Engineer: The target is laminin subunit alpha from Eumalacostraca, with this sequence: MCASGYHGKATKGTPYDCLICACPLPSKTNNFAESCDFLDDGQSIRCDCKEGYVGERCEHCAAGYYGQPEILGQRCQPCQCNENINPNDLDACDYITGHCLTCLNNTYGNACERCAPGYFGDAIALKNCEHHCLAYQHTWSQDI

The starting binder is: PLSPVGAWRQIYKLRKSGDEATMELVIRLSEEFLRRHPGTRYAANARFVLARTRRRLAELRARQ

Computed backbone of the complex, before any changes:
Amino acid sequence: MCASGYHGKATKGTPYDCLICACPLPSKTNNFAESCDFLDDGQSIRCDCKEGYVGERCEHCAAGYYGQPEILGQRCQPCQCNENINPNDLDACDYITGHCLTCLNNTYGNACERCAPGYFGDAIALKNCEHHCLAYQHTWSQDI
Amino acid sequence: PLSPVGAWRQIYKLRKSGDEATMELVIRLSEEFLRRHPGTRYAANARFVLARTRRRLAELRARQ
């Protein structure tokens, strides 16, 4: 059995028994597969991608990750949305740019780092963005 | 029903099972994924798991 990211049979006794999976590139730097299969045509490869990578050749980042894994030296990185996205949402962040697309908890910004307009609090540490205008306005009026 | 990401994560978690019943489940889940979510970037990965799991299951049954 070949090491992770390689394919073939180690028992043939040749220096080429295990070959790197081109998933997407035939380089240790840009091989993001645990294993791969060659189809009967000997030219087509099918990749079993590592977590964070998707696509026929692991050329795209999975939900919650971003990057361009087809570019040599690049890899998928976790989107940094300050835990203000739904990790099960396919489009929670842009898989190319890492911009957060659907901020939750009344937050907004490219990293969901701000309370949304009309909300106040701390989007990152306290996670207490609240819309206090009406409640605060009524409370303030009663005190005066 | 699970979101496309949730559905794919379920398939991904189970994809390497050597258990016949689990392999049958993976096949069913992958087929349903492709029916429900054919346009996602995960479709190619579901097709891979489906094809590999079908082969693995057929090989297991041929040895029995």

Analyst: All structures and binding outcomes here are computed, and none has been checked by experiment.

Engineer: The first trial is R15E, in the binder's first helix. What happens?

Analyst: It is predicted to destabilize the complex. R15 forms salt bridges with the target's E34 and D48, whereas the glutamate variant has no reliable docked position. Putting a negative charge beside those carboxylates probably turns attraction into repulsion. The starting design remains the current lead.

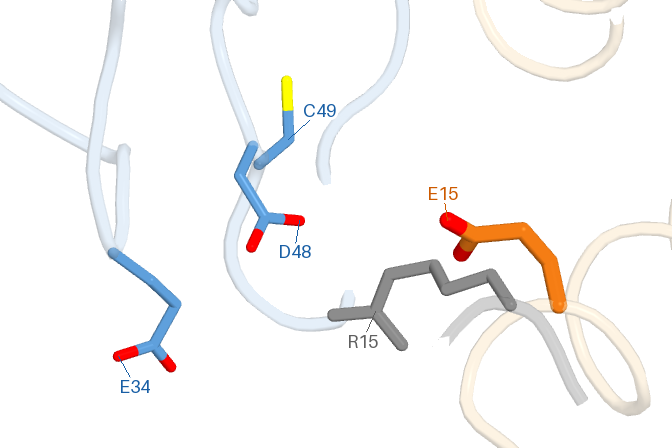
R15E beside the target's E34, D48 and C49, with the old side chain gray, the new one orange and target residues blue. Each close-up shows one of several predicted models, with close polar atoms joined by dashes; some don't hold up in repeat predictions, and the text doesn't count them.

Engineer: What about T40S, in a binder loop?

Analyst: Predicted stability is about the same, so it is not kept. T40 only grazes the target's L90, and the smaller serine makes no lasting contact. Next door, the binder's R41 gives up packing against the target's H60 and picks up L90. The threonine's methyl group seems to add little.

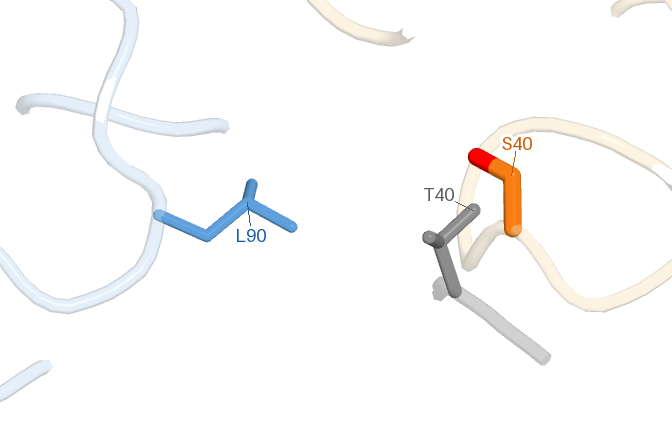
T40S with the target's L90.

Engineer: And R9N together with K16N?

Analyst: The pair is predicted to destabilize the complex and is dropped. In the binder's first helix, R9 hydrogen-bonds to the target's N88 and the backbone of P87, while K16, in the following loop, forms a salt bridge with the target's E34. The variant cannot be placed with confidence. Asparagine is shorter and uncharged, so it may fail to reach those partners, but this trial cannot separate the replacements.

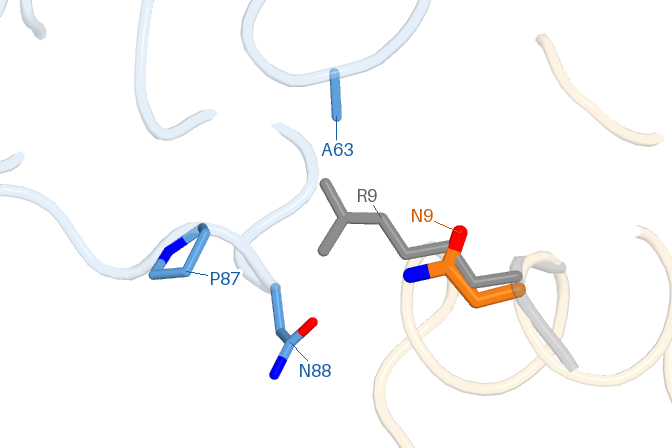
R9N, laid onto the earlier design's pose, with the target's A63, P87 and N88.

Engineer: What does K16G do alone?

Analyst: The prediction hardly moves, and the current lead stays. Glycine loses the salt bridge to the target's E34, and the binder's R15 also lets go of E34 while holding on to the target's D48. Pairing with E34 therefore looks dispensable. That casts some suspicion on R9N in the previous trial, although glycine and asparagine need not behave alike.

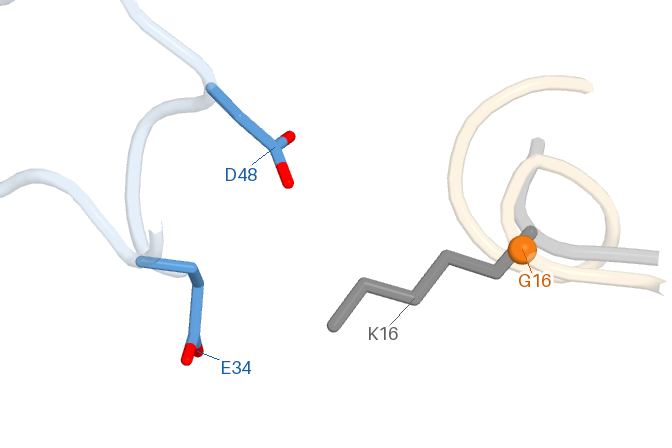
K16G with the target's E34 and D48.

Engineer: How does R15V fare?

Analyst: Valine is predicted to destabilize the complex, so arginine stays. The salt bridges to the target's E34 and D48 give way to an uncertain binding pose. Since valine is neutral, repulsion cannot be the whole story at this position, and losing the long, positive side chain probably matters in itself.

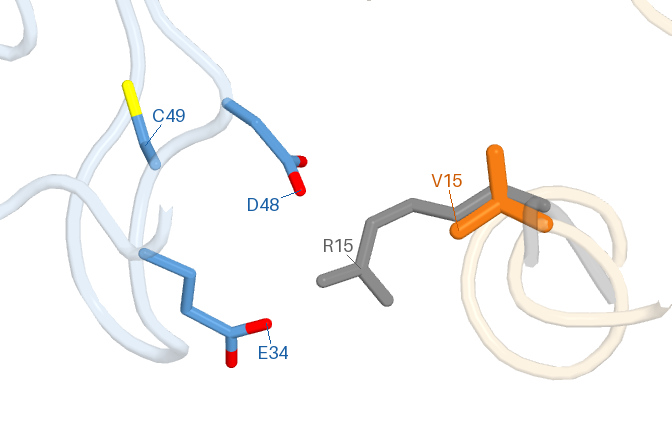
R15V, laid onto the earlier design's pose, with the target's E34, D48 and C49.

Engineer: What about R55L, in the binder's third helix?

Analyst: The complex is predicted to be about as stable as before, and the replacement is not adopted. R55 forms a salt bridge with the target's D37, while leucine has no persistent partner. The binder's R52 also pairs with D37, which may make R55 redundant.

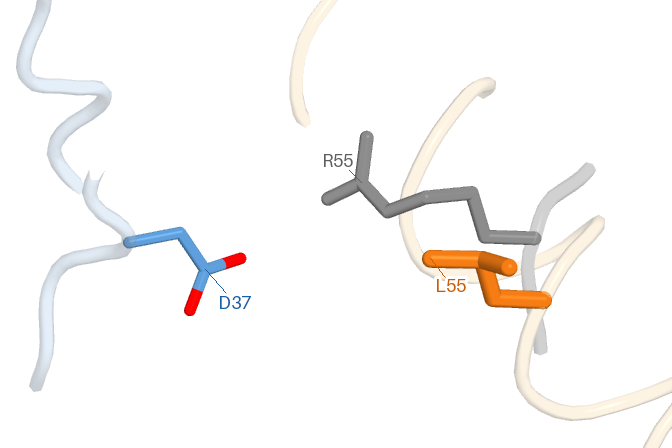
R55L with the target's D37.

Engineer: And F48Q, in the same helix?

Analyst: This too is neutral in the prediction, so F48 stays. Its ring lies against the target's D37, R46, C47 and D48, of which glutamine retains only R46. The binder's R52 also loses its hydrogen bond to the target's S35. New contacts may compensate: binder P4 packs against target L90, binder R9 hydrogen-bonds to the backbone of target A63, and binder K16 pairs with target D48.

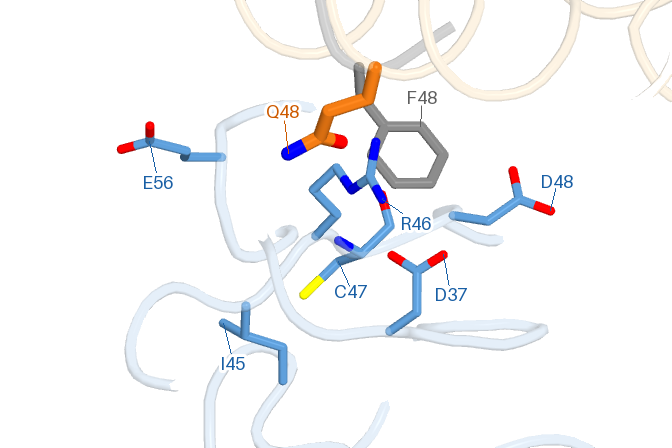
F48Q with target residues including D37, R46, C47 and D48.

Engineer: What comes of P4V, at the start of the binder's first helix?

Analyst: It is predicted to stabilize the complex, and this variant becomes the current lead. Proline has no regular contact with the target, whereas valine just brushes the target's L90. A little hydrophobic contact or a change in the local backbone could help, but so light a touch hardly explains the gain.

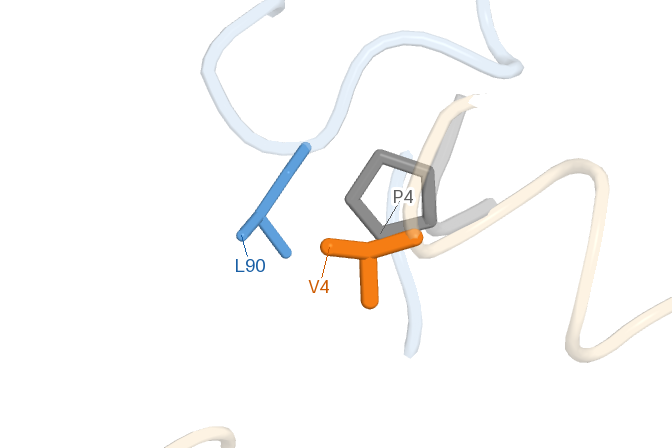
P4V with the target's L90.

Engineer: Suppose Y12K in the binder's first helix is combined with A44S in its third?

Analyst: Together they are predicted to destabilize the complex severely, and neither is kept. Y12 packs against the target's E51 and hydrogen-bonds to the backbone of C49 and E51. Lysine trades all that for a salt bridge with E51. Serine preserves alanine's packing against the target's E56 and adds a hydrogen bond to its backbone. A flexible charge may be a poor substitute for a ring that holds its hydroxyl in place, though either replacement could be responsible.

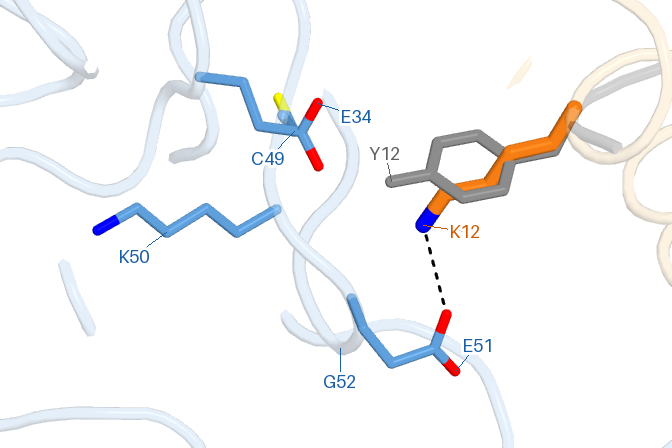
Y12K with target residues including C49, K50 and E51.

Engineer: What about Y42H, in the binder's third helix?

Analyst: The prediction is a strongly destabilized complex, so tyrosine stays. Y42 rests against the target's V54, A62 and L90 and hydrogen-bonds to the backbone of A63. With histidine, no dependable pose emerges. The smaller, more polar ring probably cannot cover that hydrophobic patch and reach the backbone as well.

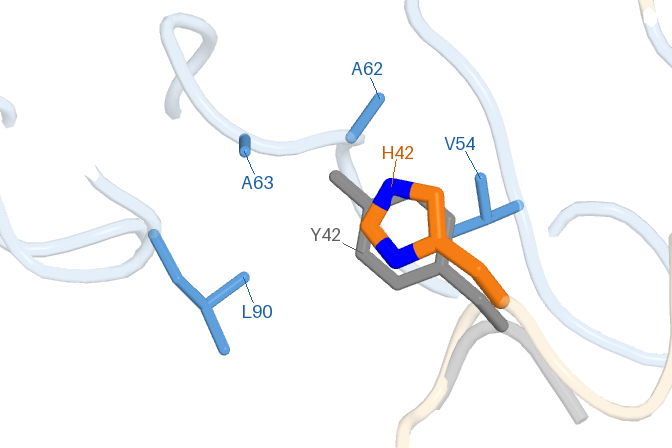
Y42H with the target's V54, A62, A63 and L90.

Engineer: And Y42Q with R52H, both in that helix?

Analyst: This combination is also predicted to destabilize the complex greatly and is discarded. Of tyrosine's contacts, glutamine keeps just a faint touch on the target's V54. R52 hydrogen-bonds to the target's S35 and forms salt bridges with D37 and D48, whereas histidine merely skims D37. The binder's R41 also loses its hydrogen bond to the backbone of target C61, and binder N45 stops packing against target G55. The result fits a need for tyrosine at position 42, but the share due to R52H is unknown.

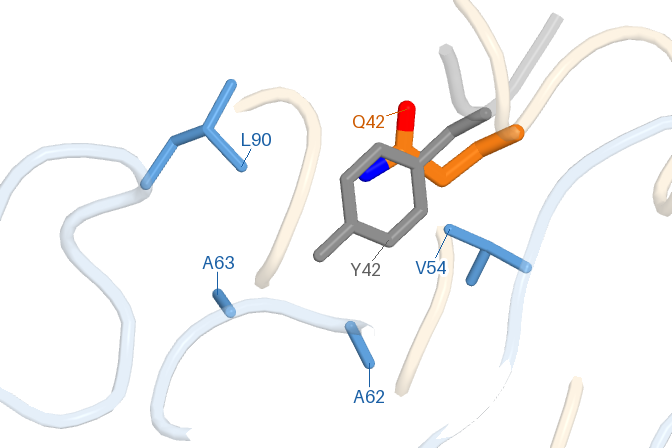
Y42Q with the target's V54, A62, A63 and L90.

Engineer: How about L14R in the binder's first helix, along with L60A in its third?

Analyst: The pair is predicted to stabilize the complex, and both join P4V in the current lead. Neither position touches the target consistently, before or after, so contacts do not explain the gain. Removing leucines might alter the binder's own packing, and added positive charge might suit this acidic target, but neither replacement can be credited alone.

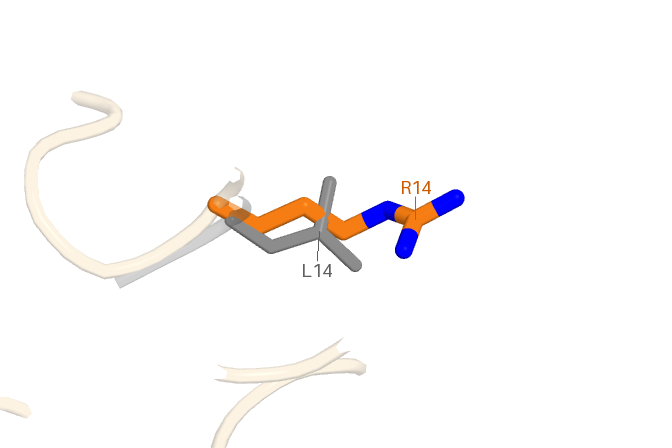
L14R, with no target residue near enough to be drawn.

Engineer: What does W8Y do, in the binder's first helix?

Analyst: Tyrosine here is predicted to stabilize the complex further, so it enters the current lead. Neither ring makes sustained contact with the target. The smaller one might help the binder's helices settle together, but that is only an inference.

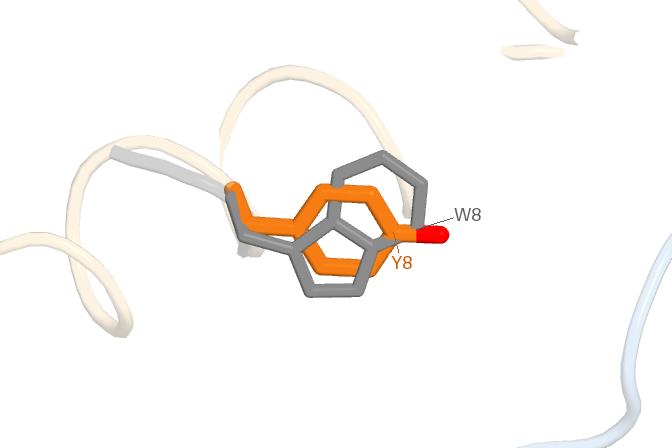
W8Y, with no target residue near enough to be drawn.

Engineer: And A51R, in the binder's third helix?

Analyst: Predicted stability is essentially unchanged, and alanine is retained. Alanine has no regular target partner, while the longer arginine reaches over to pack against the target's L39. An added contact evidently need not bring a gain, perhaps because holding a flexible side chain still has its own cost.

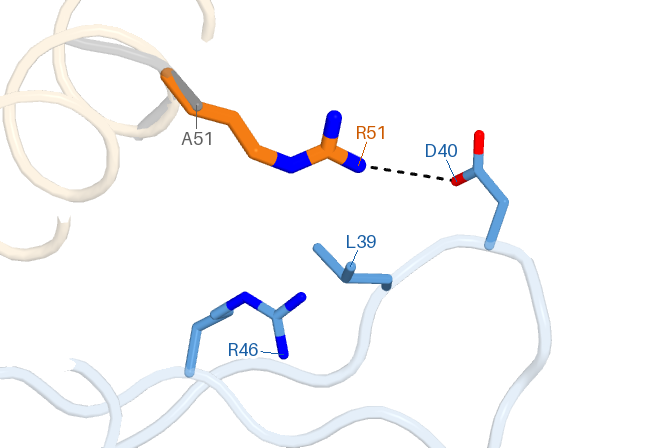
A51R with the target's L39, D40 and R46.

Engineer: What about R36T, in the binder's second helix?

Analyst: It makes no appreciable difference to the prediction, and the current lead stands. Neither arginine nor threonine engages the target there, which fits the lack of effect.

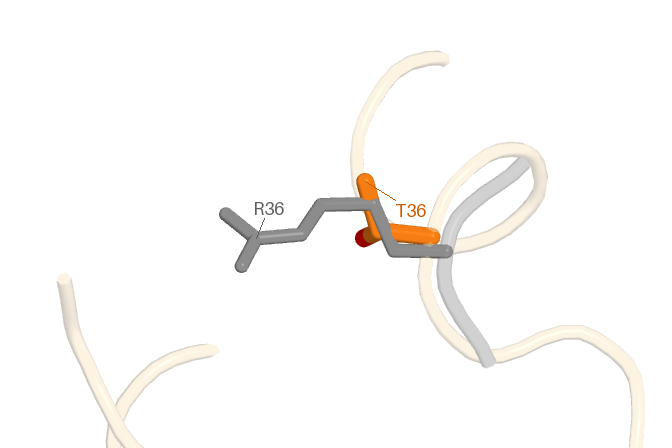
R36T, with no target residue near enough to be drawn.

Engineer: What happens with R41V, in the loop before the binder's third helix?

Analyst: Valine is predicted to destabilize the complex and is not kept. R41 packs against the target's V54, H60 and Y95, hydrogen-bonds to the backbone of C61, and makes a backbone-to-backbone hydrogen bond with G55. Valine only grazes the target's V54, G55, E59 and H60. The binder's Y42 also slips off the target's A62, and new hydrogen bonds from binder R9 to the backbone of target A63 and P87 do not make up the loss.

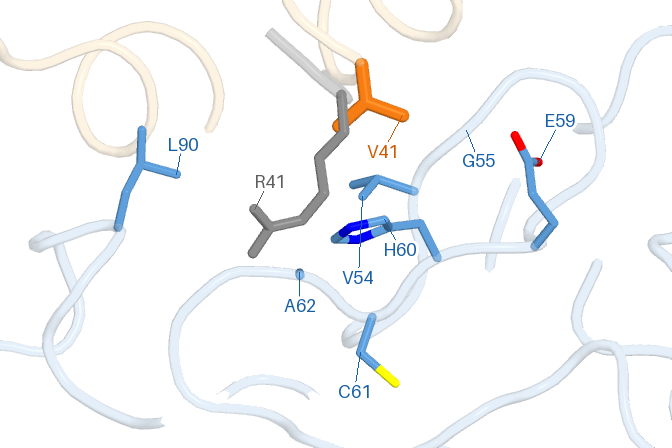
R41V with target residues including V54, G55, H60 and C61.

Engineer: How does the binder respond to R15L?

Analyst: Leucine is predicted to destabilize the complex sharply, so R15 stays. Its salt bridges to the target's E34 and D48 are again replaced by a pose too uncertain to interpret. Acidic and hydrophobic replacements all fare worse, which suggests that this site needs a positive charge with reach.

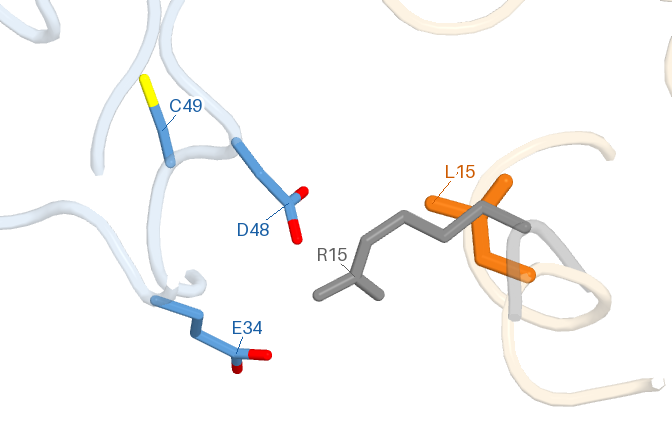
R15L, laid onto the earlier design's pose, with the target's E34, D48 and C49.

Engineer: And R41L?

Analyst: A destabilized complex is predicted, and arginine is retained. Leucine packs against the target's V54, G55 and H60, but loses Y95 and the hydrogen bonds to G55 and C61. As with valine, binder Y42 leaves target A62, while binder R9 gains hydrogen bonds to the backbone of target A63 and P87. Hydrophobic packing alone seems insufficient without arginine's length and polar tip.

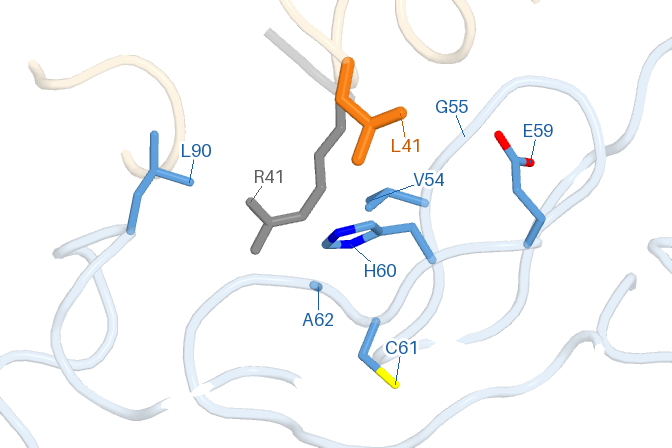
R41L with target residues including V54, G55, H60 and C61.

Engineer: Which design is best overall?

Analyst: The one carrying P4V, W8Y, L14R and L60A. It is predicted to form a far more stable complex than the starting design, with a confidently modelled interface. Its sequence is: PLSVVGAYRQIYKRRKSGDEATMELVIRLSEEFLRRHPGTRYAANARFVLARTRRRLAEARARQ

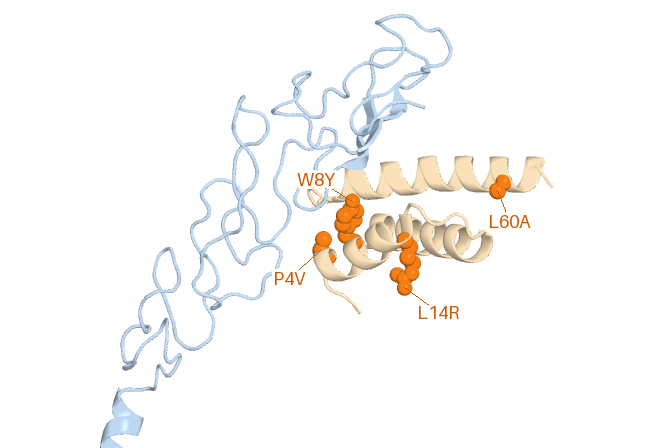
The whole final complex, with the target pale blue, the binder pale orange and side chains that differ from the start as orange spheres.

Engineer: So what does this target want from a binder?

Analyst: The predictions favor a long, positive side chain at binder position 15, facing the target's E34 and D48. They favor tyrosine at 42, covering the target's V54, A62 and L90 while bonding to the backbone of A63. At 41 they favor arginine, which combines packing with a hydrogen bond to the target's C61 backbone.

The binder's R9, Y12 and R52 also look worth keeping, for the target's N88, the C49 to E51 stretch and the D37 and D48 pair respectively, though each was changed only alongside another residue. Binder positions 16, 40, 48 and 55 each tolerate the replacement tried, and the predicted gains come from positions that touch the target lightly or not at all.

The choices to avoid, by these predictions, are acidic or hydrophobic residues at binder position 15, shorter hydrophobic ones at 41, and smaller polar ones at 42.